# Fitting a nanobody to a RidA family protein

The site on this RidA family protein from Actinomycetota poses a problem of mixed chemistry. Its helices and loops place nonpolar side chains beside charged and polar ones, so a binder must cover the former without leaving the latter short of water or hydrogen-bond partners.

Target sequence: MAPSPKRGFPRTPAASSNARRSSKRTNRASTRPIIVSAVSEREEFRVPTQAAPISHYTDAVRAGDLLFVSGCVPVDGAGRLVGGDDVVAQARQVFANMAEILAAAGASFADVAKVTVFLTAIGDRAPINAVRQEVFGAARPASTLVEVSALAIPGARIEVEAVACVPEGAAPHQ

Starting nanobody (VHH): DVQLQESGGGLVQAGGSLRLSCAASGSISNFLIMGWWRQAPGKEREFVARITSNGNTQLADSVKGRFTISIDSAENTLALQMNRLKPEDTAVYYCFAIQTRDYWGQGTQVTVSS

Structures and outcomes here are computed, not measured, with each mutant judged by how a structure-predicting model scores its interface. Numbering runs sequentially along each chain and follows no antibody scheme.

At the start, the binder's CDR1 lies against the target helix bearing Phe95 and Ala96. CDR2 reaches target Thr49, Val82, Gln93 and Glu100, while CDR3 hydrogen-bonds to the backbone of target Phe109 and Val135. Each mutant is built on and compared with the working design, the best sequence so far.

Mutant 1. Asn54→Val and Asn56→Val in CDR2 accompany Asp102→Gln in CDR3. Both asparagines touch target Val82, and Asn54 hydrogen-bonds to Gln93 and the Ala89 backbone, while Asp102 has no steady partner. The mutant scores far above the start and becomes the working design. Val54 rests on target Val82, Ala89 and Gln93, Val56 meets Asp76 and Val82, and Gln102 grazes Ala103 and the Arg7 to Phe9 stretch. Added nonpolar contact or removal of a negative charge may help, but the three effects cannot be separated.

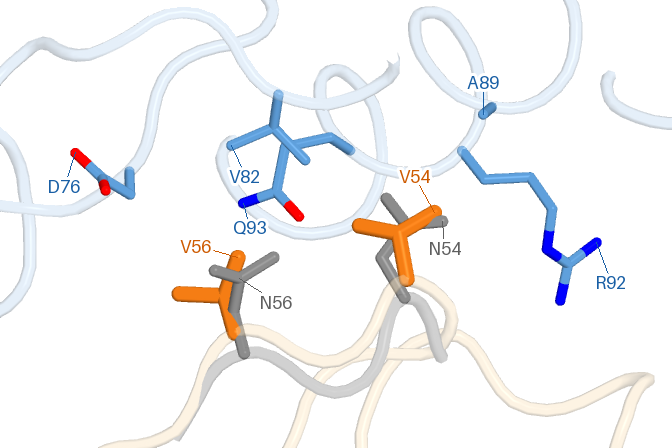
Asn54→Val and Asn56→Val near target Asp76, Val82, Ala89 and Gln93, with old side chains gray, new ones orange and target residues blue. Throughout, dashed lines are the polar contacts of just the one model drawn; the text counts only contacts that most of the models share.

Mutant 2. Leu32→Asn in CDR1 joins Val56→Ala and Ile98→Val. Leu32 sits among target Arg92, Phe95, Ala96, Phe109 and Val135, Val56 touches Asp76 and Val82, and Ile98 in CDR3 touches Phe9. The result is far inferior by the score, and the binder cannot be placed reliably. All three substitutions remove nonpolar surface, which plausibly weakens packing.

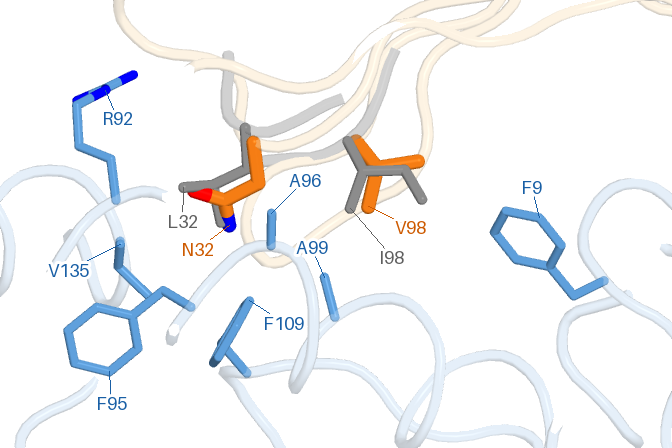
Leu32→Asn and Ile98→Val, overlaid on the earlier pose, with target Phe9, Phe95, Phe109 and Val135.

Mutant 3. Thr52→Tyr enlarges a CDR2 residue that hydrogen-bonds to target Gln93 and touches Ala96. This is expected to reduce affinity. Tyrosine touches both residues but lacks the hydrogen bond. Binder Arg50 gains contact with target Thr49, while binder Ile33, Val54 and Gln58 each lose a contact, suggesting that the ring unsettles its neighbours.

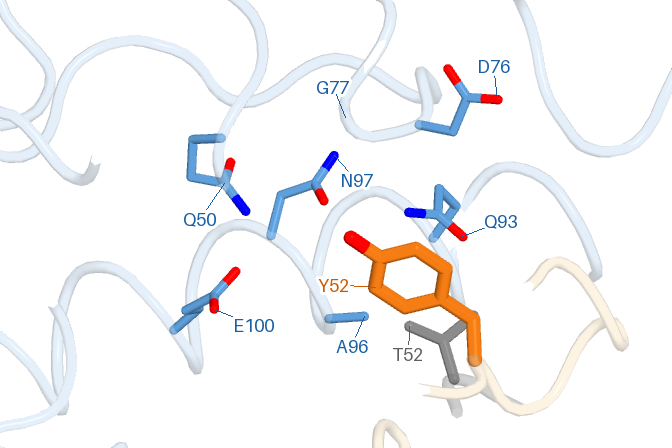
Thr52→Tyr beside target Gln93, Ala96 and Glu100.

Mutant 4. Ser29→Trp, Asn30→Lys and Leu32→Tyr all fall in CDR1. The Ser29 backbone hydrogen-bonds to target Arg92, Asn30 brushes Arg92 and Glu134, and Leu32 occupies the patch around Phe95. The mutant scores far below the working design and yields no dependable binding geometry. Tyrosine may be too large or polar for the patch, though the other substitutions could also be responsible.

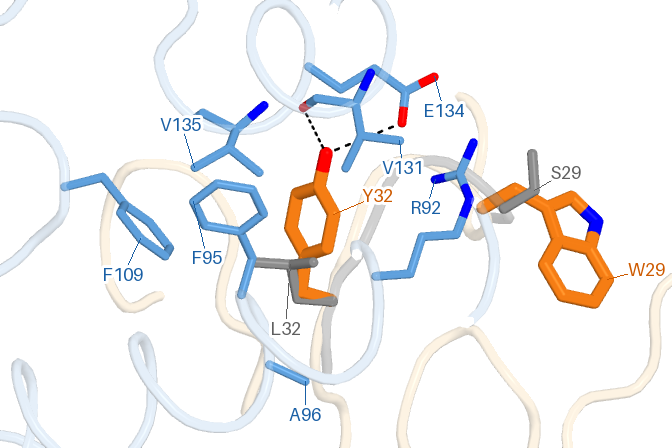
Leu32→Tyr and Ser29→Trp with target Arg92, Phe95, Glu134 and Val135.

Mutant 5. Leu32→Glu alone replaces the leucine that contacts target Phe95, Phe109 and Val135. A large reduction in affinity is expected, and the modelled placement becomes uncertain. The likely cost is stripping water from a carboxylate in largely nonpolar surroundings, which nearby target Arg92 apparently cannot offset.

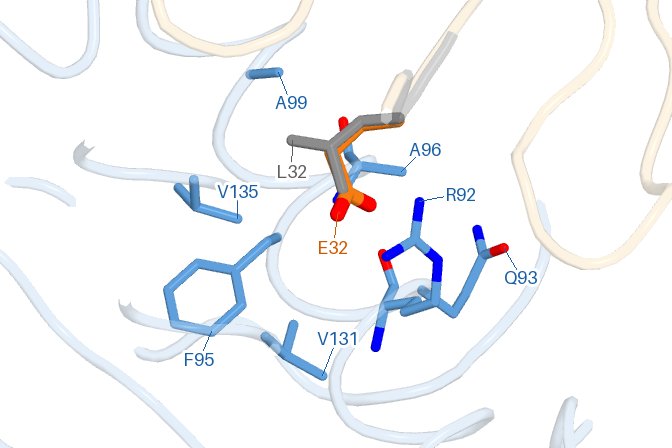
Leu32→Glu, overlaid on the earlier pose, with target Arg92, Phe95, Ala96 and Val135.

Mutant 6. Ser29→Thr and Phe31→Gly in CDR1 come with Val54→Ile. Ser29 and Phe31 hydrogen-bond through their backbones to target Arg92, and Val54 touches Val82, Ala89 and Gln93. By the score, the combination is inferior. The binder shifts, positions 29 and 31 lose steady contact, and Ile54 trades target Gln93 for Arg92. Glycine may loosen CDR1, or isoleucine may crowd its site.

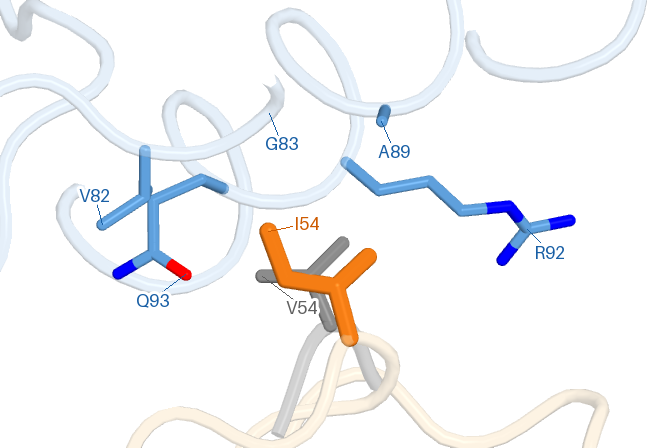
Val54→Ile among target Val82, Ala89, Arg92 and Gln93.

Mutant 7. Ile33→Tyr, Val56→Arg and Gln102→Tyr alter one residue in each CDR. Ile33 lies on target Ala96 and Glu100, Val56 lies on Asp76 and Val82, and Gln102 only skims the surface near Phe9. This set scores far below the working design. No trustworthy complex emerges to explain why, although three larger side chains may simply not fit.

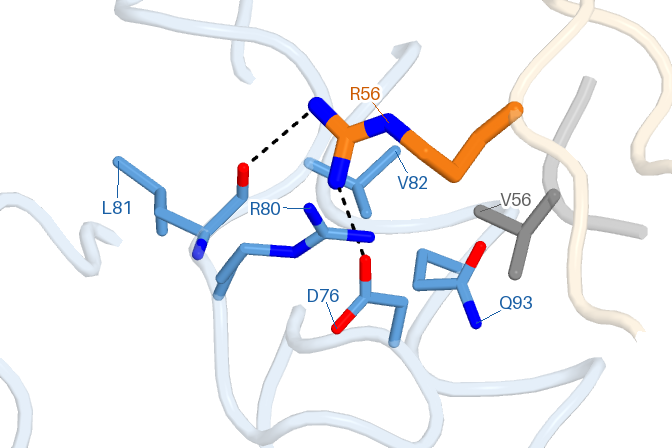
Val56→Arg near target Asp76, Arg80 and Val82.

Mutant 8. Phe96→Pro removes a CDR3 ring that touches target Phe9. The score is essentially unchanged, and the working design keeps phenylalanine. Proline makes no steady contact, binder Gln99 loses its hydrogen bond to the target Glu134 backbone, and binder Trp104 leaves target Gly8. Either these contacts matter little, or a new one between binder Arg101 and target Ser108 compensates.

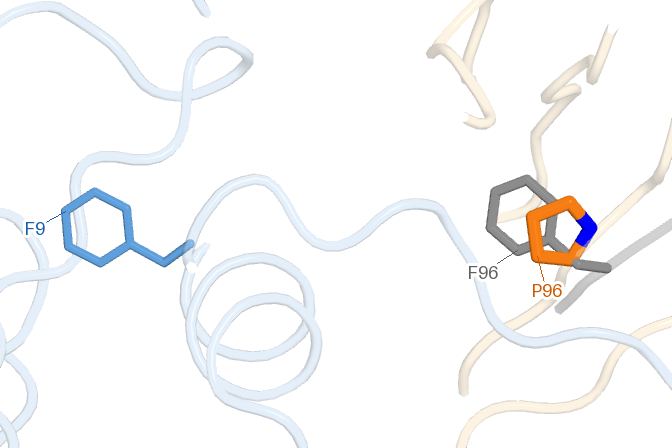
Phe96→Pro beside target Phe9.

Mutant 9. Thr100→Tyr changes a CDR3 residue that touches target Phe109 and Ala110 and hydrogen-bonds to the backbones of Phe109 and Val135. The mutant scores below the working design. Tyr100 lies against target Phe136 and Gly137 and makes neither bond. The Gln99 and Trp104 contacts vanish too, but mutant 8 tolerates that, so the missing bonds at position 100 are the likelier cause.

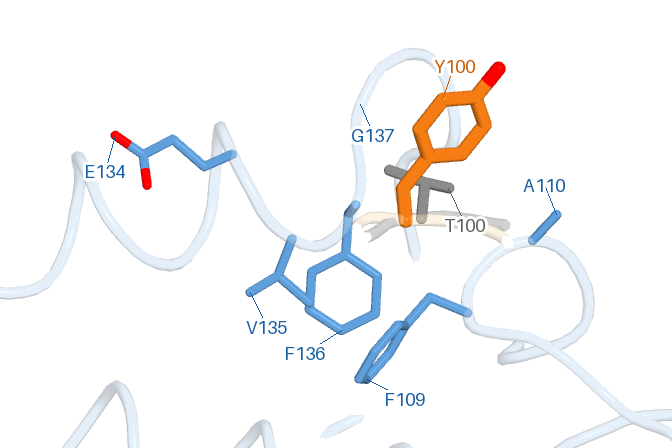
Thr100→Tyr with target Phe109, Val135, Phe136 and Gly137.

Mutant 10. Val54→Asp, Thr57→Ile and Gln58→Leu all lie in CDR2. Val54 contacts target Val82, Ala89 and Gln93, Thr57 has no steady partner, and Gln58 touches Thr49. Together they are expected to reduce affinity. Ile57 stays free and Leu58 still meets Thr49, but Asp54 exchanges its packing for a salt bridge with target Arg92, and binder Thr52 loses Gln93 and Ala96. The new charge pair probably does not repay those losses.

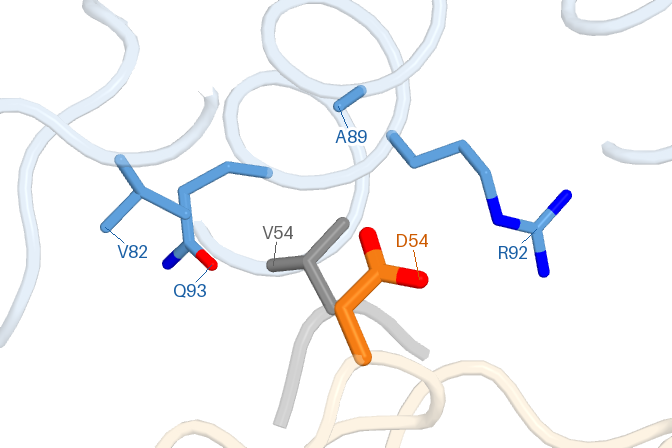
Val54→Asp with target Val82, Ala89, Arg92 and Gln93.

Mutant 11. Phe31→Glu, Ile33→Arg and Gln102→Asp introduce three charges. Phe31 bonds through its backbone to target Arg92, Ile33 covers Ala96 and Glu100, and Gln102 makes glancing contact near Phe9 and Ala103. The score marks this mutant as far inferior, and its position on the target is unresolved. Burying charge may be costly here, but no single substitution can be blamed.

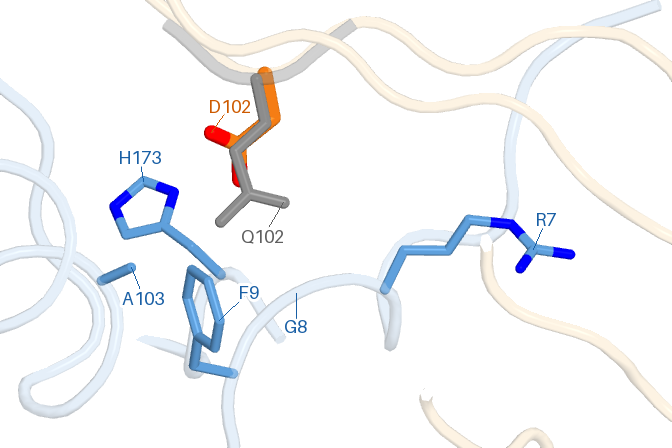
Gln102→Asp, overlaid on the earlier pose, with target Arg7, Gly8, Phe9 and Ala103.

Mutant 12. Leu32→Gln puts a neutral amide where leucine meets target Phe95, Ala96, Phe109 and Val135. It scores far below the working design, with no reliable placement. Since glutamine and glutamate both fare badly on their own, charge cannot be the whole explanation. The patch appears to need a nonpolar partner.

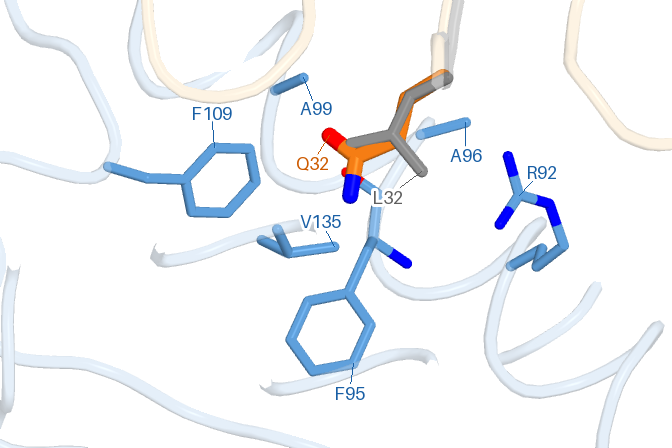
Leu32→Gln, overlaid on the earlier pose, with target Phe95, Ala96, Phe109 and Val135.

Mutant 13. Val54→Tyr places a ring where valine touches target Val82, Ala89 and Gln93. The substitution is inferior by the score. Tyr54 rests on target Ala89 and Arg92, and binder Thr52 loses its hydrogen bond to Gln93. Like isoleucine and aspartate here, tyrosine gives up Gln93 for Arg92, which suggests that Gln93 is the more useful partner.

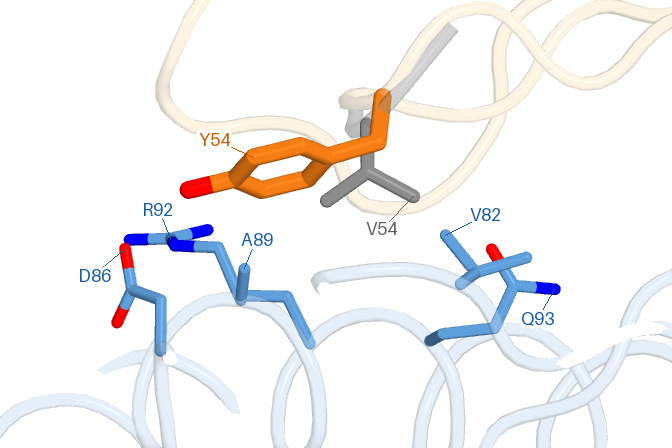
Val54→Tyr near target Val82, Ala89, Arg92 and Gln93.

Mutant 14. Val54→Asn restores the starting residue, alongside Gln102→His. Val54 sits against target Val82, Ala89 and Gln93, while Gln102 hardly reaches Ala103 and the Arg7 to Phe9 stretch. The pair is expected to enhance affinity and enters the working design. Asn54 retains contact with Val82 and Ala89 and regains hydrogen bonds to Gln93 and the Ala89 backbone. His102 settles on target Ala103, although binder Trp104 loses its packing against Gly8. The restored bonds, the firmer histidine contact or both could explain the gain.

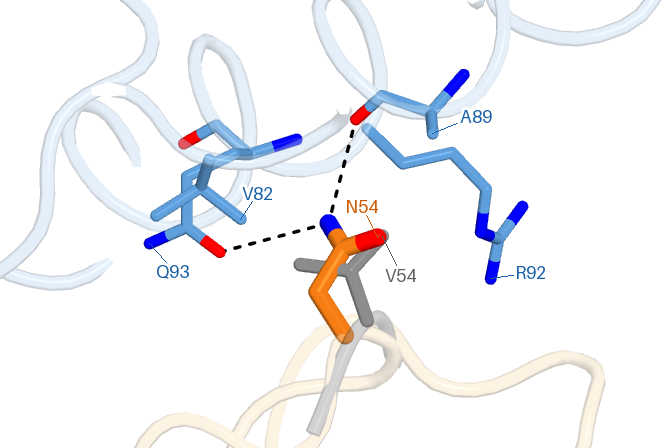
Val54→Asn among target Val82, Ala89, Arg92 and Gln93.

Mutant 15. Gln58→Ala shortens the CDR2 side chain that touches target Thr49. The mutant is superior by the score and becomes the working design. Alanine still reaches Thr49, and binder Trp37, Phe47 and Thr52 gain packing against target Arg11, Thr49 and Gln93 respectively, while binder Gln99 loses packing against Glu134. A smaller residue probably lets the neighbouring framework approach more closely.

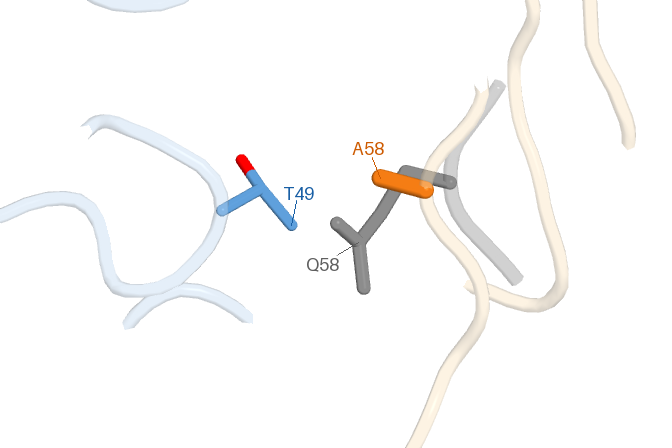
Gln58→Ala beside target Thr49.

Mutant 15 is the best design overall and scores far above the start. It carries Asn56→Val, Gln58→Ala and Asp102→His, with position 54 back at asparagine.

Final sequence: DVQLQESGGGLVQAGGSLRLSCAASGSISNFLIMGWWRQAPGKEREFVARITSNGVTALADSVKGRFTISIDSAENTLALQMNRLKPEDTAVYYCFAIQTRHYWGQGTQVTVSS

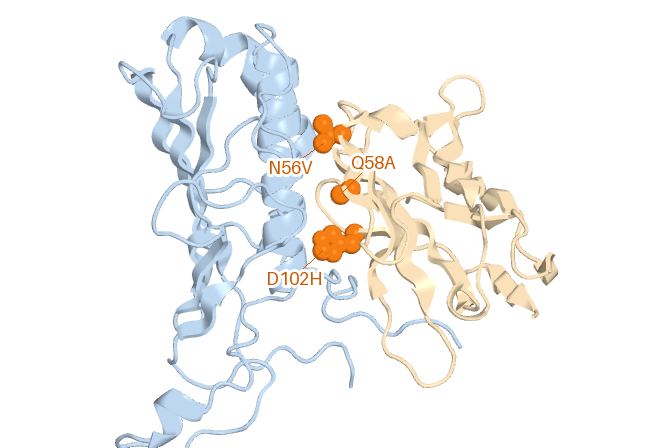
The whole final complex, with the target pale blue, the binder pale orange and side chains that differ from the start as orange spheres.

The predictions favor a binder that keeps nonpolar Leu32 against target Phe95, Ala96, Phe109 and Val135. They also favor compact hydrogen-bonding residues: Thr52 and probably Asn54 at target Gln93, and Thr100 along the target backbone at Phe109 and Val135. Position 58 does better with a small alanine, while Val56 and His102 are supported as a pair, since they alone distinguish mutant 14 from the start. In the final model, the binder's framework also engages the target's N-terminal loop through Trp37, Trp104 and a salt bridge from Glu44 to Arg11, though no mutant tests these positions.

The predictions disfavor polar or charged replacements for Leu32 most clearly, followed by bulky tyrosine at binder positions 52, 54 and 100, and by CDR2 changes that give up contact with target Gln93.